# Mutating an antibody Fv against CbpM

The most distinctive residue at this site was a leucine set in a strongly acidic loop, an oily side chain among carboxylates. It belonged to the target, the chaperone modulator CbpM from Oxalobacteraceae (the sequence may cover just one domain). Every structure and binding outcome here was computed, with no affinity measurement behind it.

Target sequence: MEIEDAIESGQSGICTIEEIAKASGLSLAEVQALVDFGLLVPLDELIEPARFHKDYVRTAVVARRLRDDFELDARGVAVALMLMQRIDALEEELRTRR

Starting Fv: VH: EVKLVESGGGLVQPGGSRKLSCAASGFHLKNYNMAWVRQAPGKGPEWVAFINKDGSEKYYADTVTGRFTISRENAKNTLYLEMSSLRSEDTAMYYCARPVLAKGPSRLLAYWGQGTSVTVSS VL: DVVMTQTPLSLPVSLGDQASISCRSSQSLLDSDGDNELHWYLQKPGQSPKLLIYKASKRVSGVPDRFSGSGSGTDFTLKISRVEAEDLGVYFCSQSLETPVTFGGGTKLEIK

Predicted complex (target, then binder):
């Protein structure tokens, strides 16, 4: 039997910035920087507090590893992630065009 | 805090030219599509131009096509509108606007600057 | 282009009254996700338009709950349950389903 959190019980797969930070090991400020760079896109930026797909935890974990493994600052992490996302998009395009 | 500040307006003669600027702060312009919207006195707003994140796609209202050029300088966090062959019906308050951040194109213009006035008069 | 028609053009009220503003589009604004791409803005004197309601019925954070939007397809309504002085100004509806984005001509909410 799965137990769903009280806050998350009606919105499985949805999380807050605080939850992303906790799950990824980034600070709140570092997660907010990813949002500001457009690497984490809120479900609805017109509603506070911001909510995100839980898939973004994986993006934040990659960001932490980039910061730690390569000693990148926030801008360097953002560039690396944007390039990785661009590569993924191009690979998907190639797969669907064949 | 999203902030958009337009400048470069003023009085211009018919047939003249103007270049408007929009200084963005509180976000990185390079991550957003942007638009220009104008509003003539006593009228509803009218969309004027749209530009995607990297500037590769630009779209214009029929009323301004061939006369206006939208551009962006992402390194300076600045959006531009070059206007030429101005007519009296171009008299309006000009706003830059930022759509909501979303996957794929979005046209919901959630954030507007305070505007800069352009008056085309003899 | 999608034509947006607002009624009334002017809506005189007393403070505390309920106000109702209508917007009609020349075609359905329902998108493939089931969202109505219809939005409401308030423009106070000397200010730029500010988004109040998006996708027909959703309030932007910070907008008082006395504002409510309803409707679907081609007919939409903005209601203000108890008008306050800060609510005065011109209300615009807008559609974002089709290019170009288009706006209504406005409804001026003013004191009797």

A script chose the mutations, each made on the best design so far, which I call the template. Binder residues carry a VH or VL label, and all others belong to the target. Numbering runs sequentially along each chain rather than following an antibody scheme.

In the starting model, CDR-H3 and the VL residues in and around CDR-L2 held the target's loop from Asp44 to Glu48, with that leucine, Leu46, in the middle. CDR-H1 lay against helical Asp36 and Phe37.

## Round 1: VH p.Asn33Asp

My read on VH p.Asn33Asp was no real difference in predicted affinity. This CDR-H1 position made no lasting contact with the target as either amide or carboxylate, so the added charge probably had nothing to attract or repel. The template kept its asparagine.

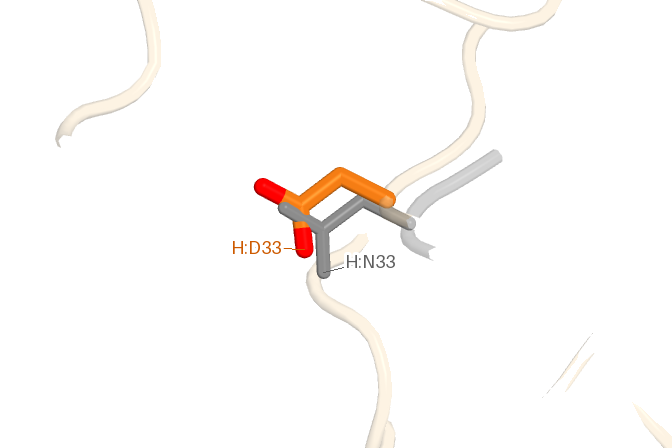
VH p.Asn33Asp, with the old side chain in gray and the new one in orange; target residues, blue in these close-ups, are too distant to appear. Only one of the repeated predictions is pictured each time, with dashes for its possible hydrogen bonds; a bond that most other predictions lack is treated as absent in the text.

## Round 2: VL p.Tyr54Leu

With VL p.Tyr54Leu, predicted affinity fell below the template's. The framework tyrosine had hydrogen-bonded to Asp44 while resting against Asp44 and Leu46, and the variant could not be placed reliably on the target. Leucine has neither a hydroxyl nor a flat ring, so it probably suited this part-polar, part-oily spot less well. The tyrosine stayed.

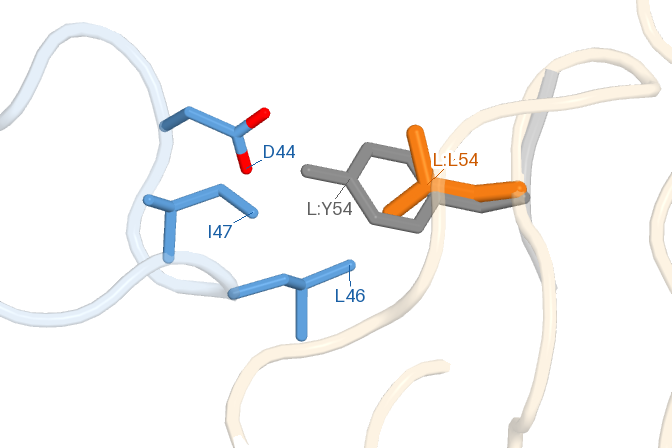
VL p.Tyr54Leu, overlaid on the template's pose, with the target's Asp44, Leu46 and Ile47.

## Round 3: VH p.Leu108Asp

With VH p.Leu108Asp, the Fv was expected to bind less avidly. The CDR-H3 leucine had only grazed Leu46, yet the variant had no convincing binding mode. I suspect a carboxylate was unwelcome beside a hydrophobic side chain in an already acidic loop. The mutation was dropped.

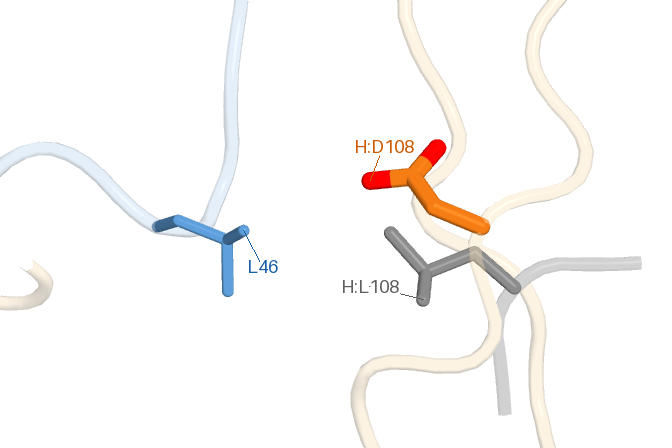
VH p.Leu108Asp beside the target's Leu46.

## Round 4: VH p.Tyr111Asn

I read VH p.Tyr111Asn as a loss in predicted affinity. This tyrosine, at the end of CDR-H3, had just brushed Glu45 and Leu46, and with asparagine the modelled complex became uncertain. Such light contact hardly explained the loss, though the ring may have supported the surrounding binder structure. The template was unchanged.

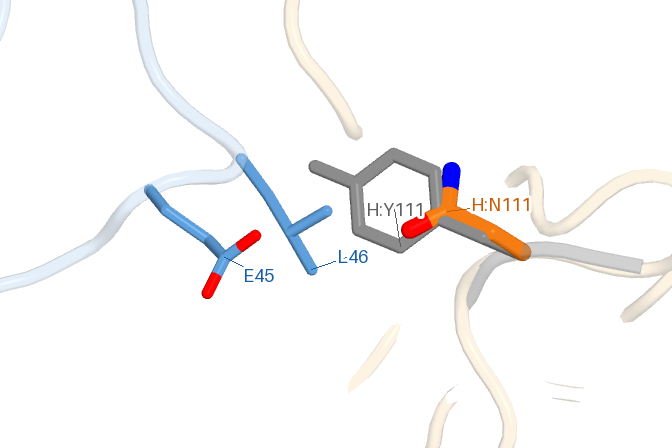
VH p.Tyr111Asn, superposed on the template's pose, near the target's Glu45 and Leu46.

## Round 5: VH p.Val100Ala

The VH p.Val100Ala variant had lower computed affinity than the template. The CDR-H3 valine had sat against Glu45 and Leu46, whereas the alanine version found no dependable pose. Trimming the branched side chain probably left a gap next to the target's leucine, so valine was retained.

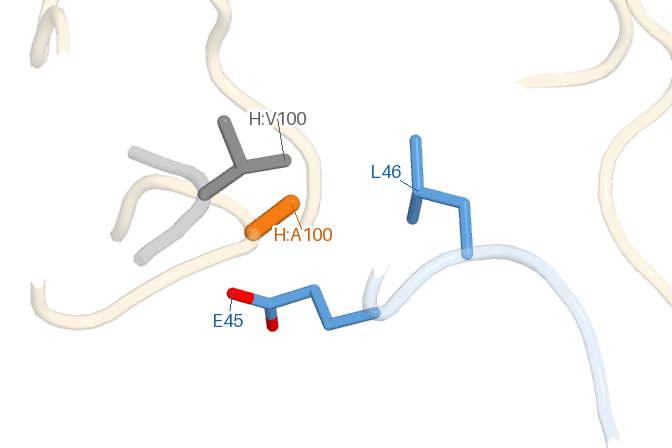
VH p.Val100Ala, placed on the template's pose, with the target's Glu45 and Leu46.

## Round 6: VL p.Ser61His

With VL p.Ser61His, the prediction was looser binding. This CDR-L2 serine had paired backbone to backbone with Leu46, hydrogen-bonded to the main chain at Leu46 and Glu48, and nestled against Ile47 and Glu48. The histidine variant's placement was doubtful. An imidazole was plausibly too bulky for so close an approach, and it was not kept.

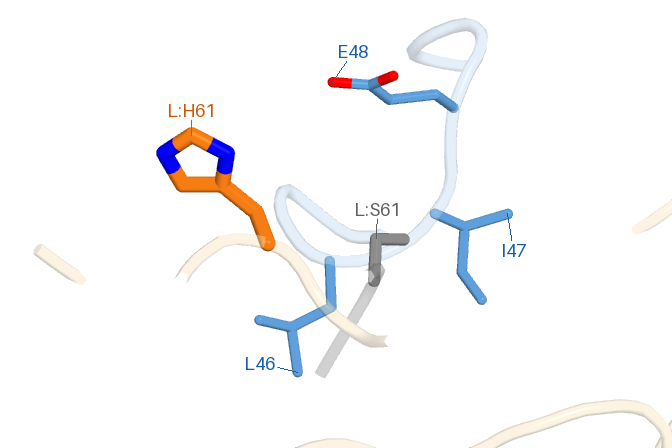
VL p.Ser61His alongside the target's Leu46, Ile47 and Glu48.

## Round 7: VH p.Tyr111Leu

My call on VH p.Tyr111Leu was a drop in predicted affinity. The tyrosine's glancing contact with Glu45 and Leu46 again gave way to an unreliable complex. Since polar asparagine and hydrophobic leucine both fell short, the ring's size or shape, or its hydroxyl, may have mattered more than greasiness alone. The tyrosine remained.

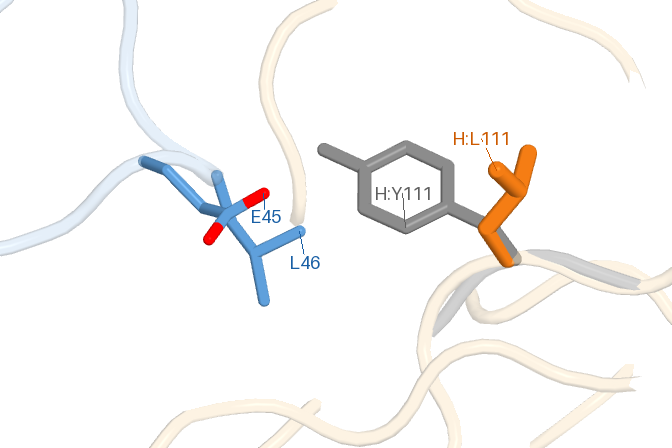
VH p.Tyr111Leu, overlaid on the template's pose, near the target's Glu45 and Leu46.

## Round 8: VH p.Arg98Val

For VH p.Arg98Val, modelled affinity decreased relative to the template. The arginine at the base of CDR-H3 had formed a salt bridge with Glu45, and without it no trustworthy pose emerged. Short, neutral valine cannot pair with a carboxylate, which was the likely cost. The arginine stayed.

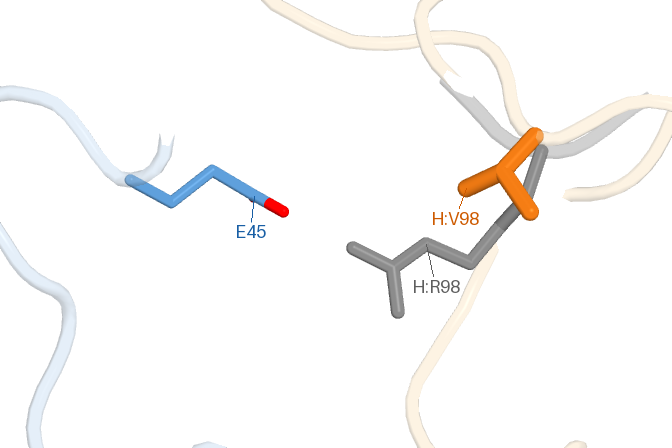
VH p.Arg98Val, superposed on the template's pose, with the target's Glu45.

## Round 9: VL p.Ser61Gly

With VL p.Ser61Gly, the binder was predicted to hold the target less tightly. The serine's close fit along Leu46, Ile47 and Glu48 was replaced by an ill-defined arrangement. Glycine can still make backbone hydrogen bonds, but it lacks the hydroxyl and adds flexibility. Together with histidine, this suggested a need for a small polar side chain, and serine was kept.

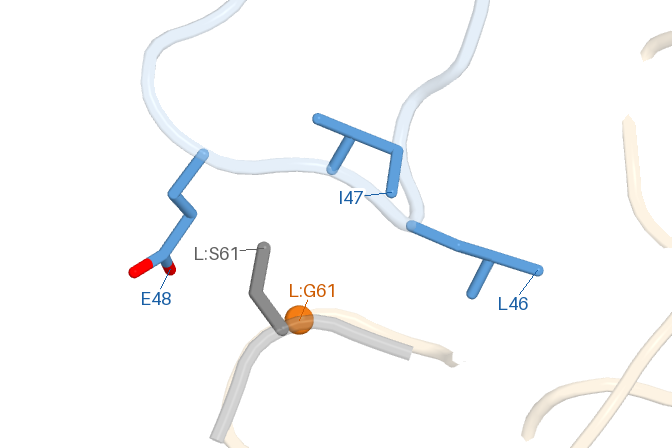
VL p.Ser61Gly, placed on the template's pose, beside the target's Leu46, Ile47 and Glu48.

## Round 10: VH p.Lys30Phe

I read VH p.Lys30Phe as a large gain in predicted affinity. The CDR-H1 lysine had only skimmed Phe37 and Met82, while phenylalanine packed against both and against Ala78. These helical residues form a hydrophobic patch, which likely suited an aromatic ring far better than a charged chain.

The neighbors also shifted. VH His28 gained a backbone-to-backbone hydrogen bond with Asp36, and VH Asn31 now leaned on Gly38 and hydrogen-bonded to its backbone. This variant became the template.

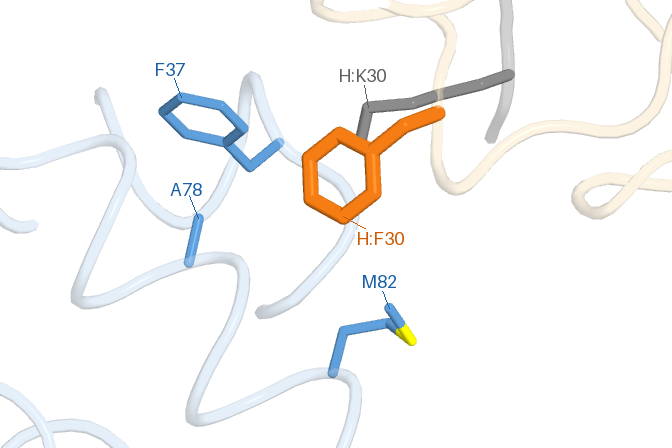
VH p.Lys30Phe with the target's Phe37, Ala78 and Met82.

## Round 11: VH p.Arg98Tyr

The VH p.Arg98Tyr variant came out far below the new template in predicted affinity. The salt bridge to Glu45 was forfeited, and the complex could not be modelled with confidence. Tyrosine offers more reach than valine but is equally neutral, so both results pointed toward a need for positive charge. The mutation was discarded.

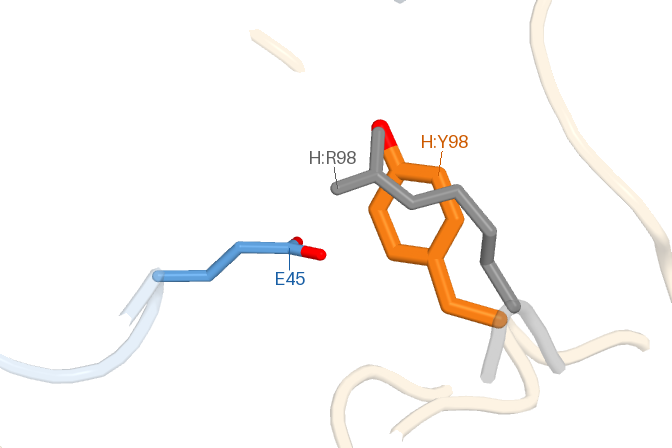
VH p.Arg98Tyr, overlaid on the template's pose, with the target's Glu45.

## Round 12: VH p.Asp54Pro

With VH p.Asp54Pro, weaker binding was expected. In the template, this CDR-H2 aspartate formed a salt bridge with helical Arg86, whereas proline kept no regular contact.

Elsewhere, VH His28 lost its backbone bond to Asp36, and VH Phe30 came off Ala78. VH Asn31 moved its hydrogen bond from the Gly38 backbone to that of Phe37, also packing there, and VL Val60 picked up Leu46. Either the missing charge or proline's rigidity could have been responsible. The aspartate stayed.

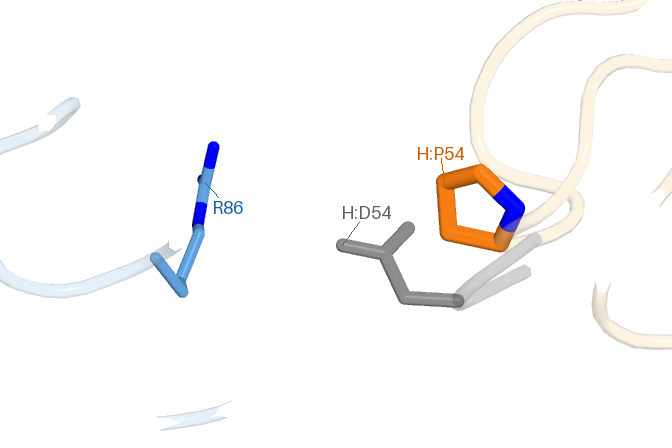
VH p.Asp54Pro near the target's Arg86.

## Round 13: VH p.Asn31Phe

My read on VH p.Asn31Phe was a steep loss in predicted affinity. The asparagine had lain against Gly38 and hydrogen-bonded to its backbone, and the variant lacked a credible pose. A glycine lets a partner come close to the main chain, where a phenyl ring probably had too little room. The template stood.

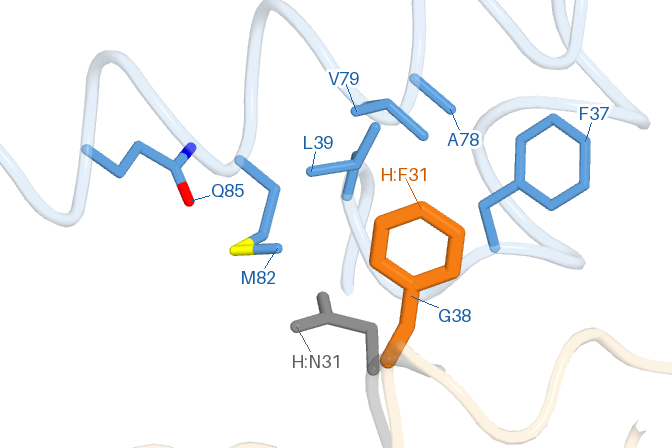
VH p.Asn31Phe among the target's Phe37, Gly38, Leu39, Ala78, Val79 and Met82.

## Round 14: VH p.Tyr32Phe

For VH p.Tyr32Phe, computed affinity increased relative to the template. The CDR-H1 tyrosine had hydrogen-bonded to the Val35 backbone and rested on Gly38. Phenylalanine gave up that bond but packed on both Phe37 and Gly38. A buried hydroxyl has to repay the cost of shedding water, and here a plain ring near Phe37 was apparently the better trade. This became the template, now carrying both new phenylalanines.

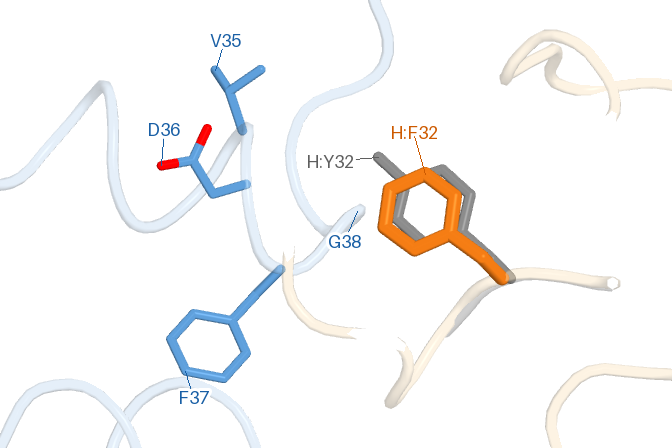
VH p.Tyr32Phe with the target's Val35, Asp36, Phe37 and Gly38.

## Round 15: VH p.Lys103Gln

With VH p.Lys103Gln, the Fv was predicted to bind about as before. Neither side chain at this CDR-H3 position engaged the target consistently. Even against an acidic protein, a lysine without a partner seemed to add little. The mutation was not carried forward.

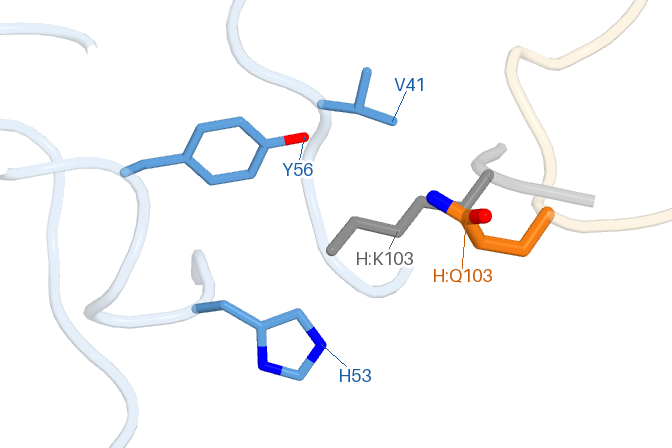
VH p.Lys103Gln with the target's Val41, His53 and Tyr56.

## Round 16: VH p.His28Leu

I read VH p.His28Leu as a loss in modelled affinity. The CDR-H1 histidine had packed on Asp36 and Phe37, with a backbone-to-backbone bond to Asp36, while leucine kept only the Phe37 contact. VH Phe30 also slipped off Phe37 and Ala78, although VH Asn31 gained a hydrogen bond to the Phe37 backbone. The polar ring probably suited the acidic edge of the patch and helped seat the loop. Histidine was retained.

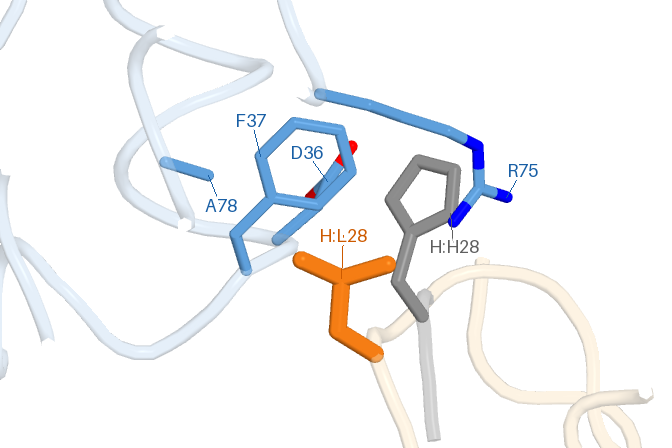
VH p.His28Leu with the target's Asp36, Phe37, Arg75 and Ala78.

## Round 17: VH p.Phe27Ile

The VH p.Phe27Ile variant had lower predicted affinity than the template. Both side chains made only marginal contact with Asp36, so the local contacts did not explain it. Farther away, VH Leu101 lost its packing on Val41, hinting that the CDR-H1 phenylalanine helped hold the loops in position. It stayed.

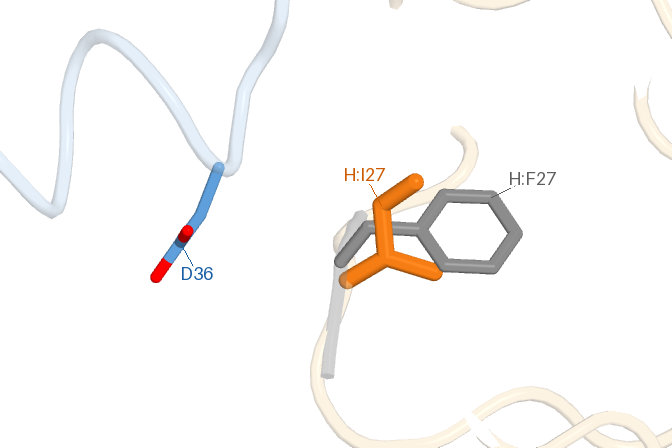
VH p.Phe27Ile near the target's Asp36.

## Round 18: VH p.Asn31Val

With VH p.Asn31Val, the binder was expected to bind much as the template did. Valine traded the hydrogen bond to the Gly38 backbone for packing on Phe37, while still touching Gly38. Meanwhile, VH His28 lost its backbone bond to Asp36, and VH Phe30 lost Ala78 and Val79. The gains and losses seemed to cancel, suggesting that phenylalanine's trouble here had been bulk more than the missing amide. The template kept asparagine.

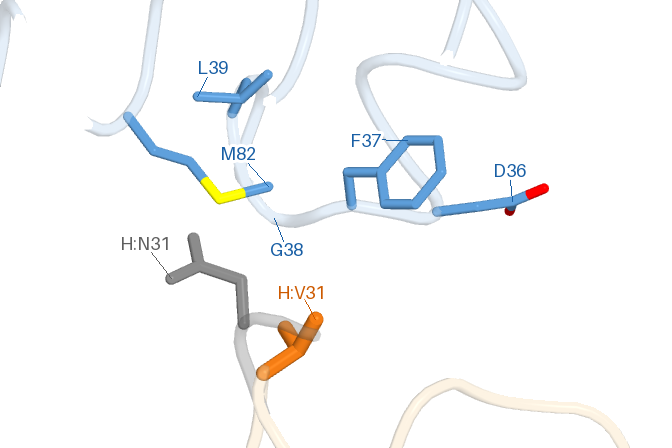
VH p.Asn31Val with the target's Asp36, Phe37, Gly38, Leu39 and Met82.

## The final design

The best design was the round 14 variant, VH p.Lys30Phe/p.Tyr32Phe, with VL unchanged. Its predicted binding was far better than that of the starting Fv, though the modelled interface carried only moderate confidence.

Final Fv: VH: EVKLVESGGGLVQPGGSRKLSCAASGFHLFNFNMAWVRQAPGKGPEWVAFINKDGSEKYYADTVTGRFTISRENAKNTLYLEMSSLRSEDTAMYYCARPVLAKGPSRLLAYWGQGTSVTVSS VL: DVVMTQTPLSLPVSLGDQASISCRSSQSLLDSDGDNELHWYLQKPGQSPKLLIYKASKRVSGVPDRFSGSGSGTDFTLKISRVEAEDLGVYFCSQSLETPVTFGGGTKLEIK

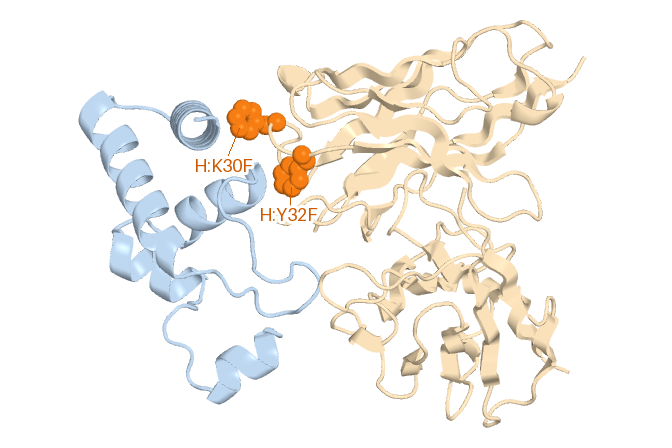
The final complex, with the target in pale blue, the Fv in pale orange and the side chains that differ from the start as orange spheres.

## What the predictions favored for CbpM

At the helical patch of Phe37, Ala78, Val79 and Met82, the predictions favored a hydrophobic ring at VH 30, with another at VH 32 over Phe37 and Gly38. Between them, VH 31 did best with a compact side chain, either asparagine or valine. Histidine was preferred to leucine at VH 28, beside Asp36.

At the acidic loop, they favored VH Arg98 opposite Glu45, VL Tyr54 on Asp44 and Leu46, VH Val100 against Leu46, and small, polar VL Ser61 along the backbone. VH Leu101 and VL Leu51 added packing on Val41 and Leu46 respectively, and VL Lys58 paired with Glu2 despite the like charge of VL Asp35 nearby, but none of these was mutated.

The predictions argued against bulk at VH 31 or VL 61, an acid beside Leu46, a neutral residue at VH 98, and proline in place of VH Asp54, whose bridge to Arg86 appeared in an intermediate model. They also favored keeping the rings of VH Phe27 and VH Tyr111, however little those touched the target.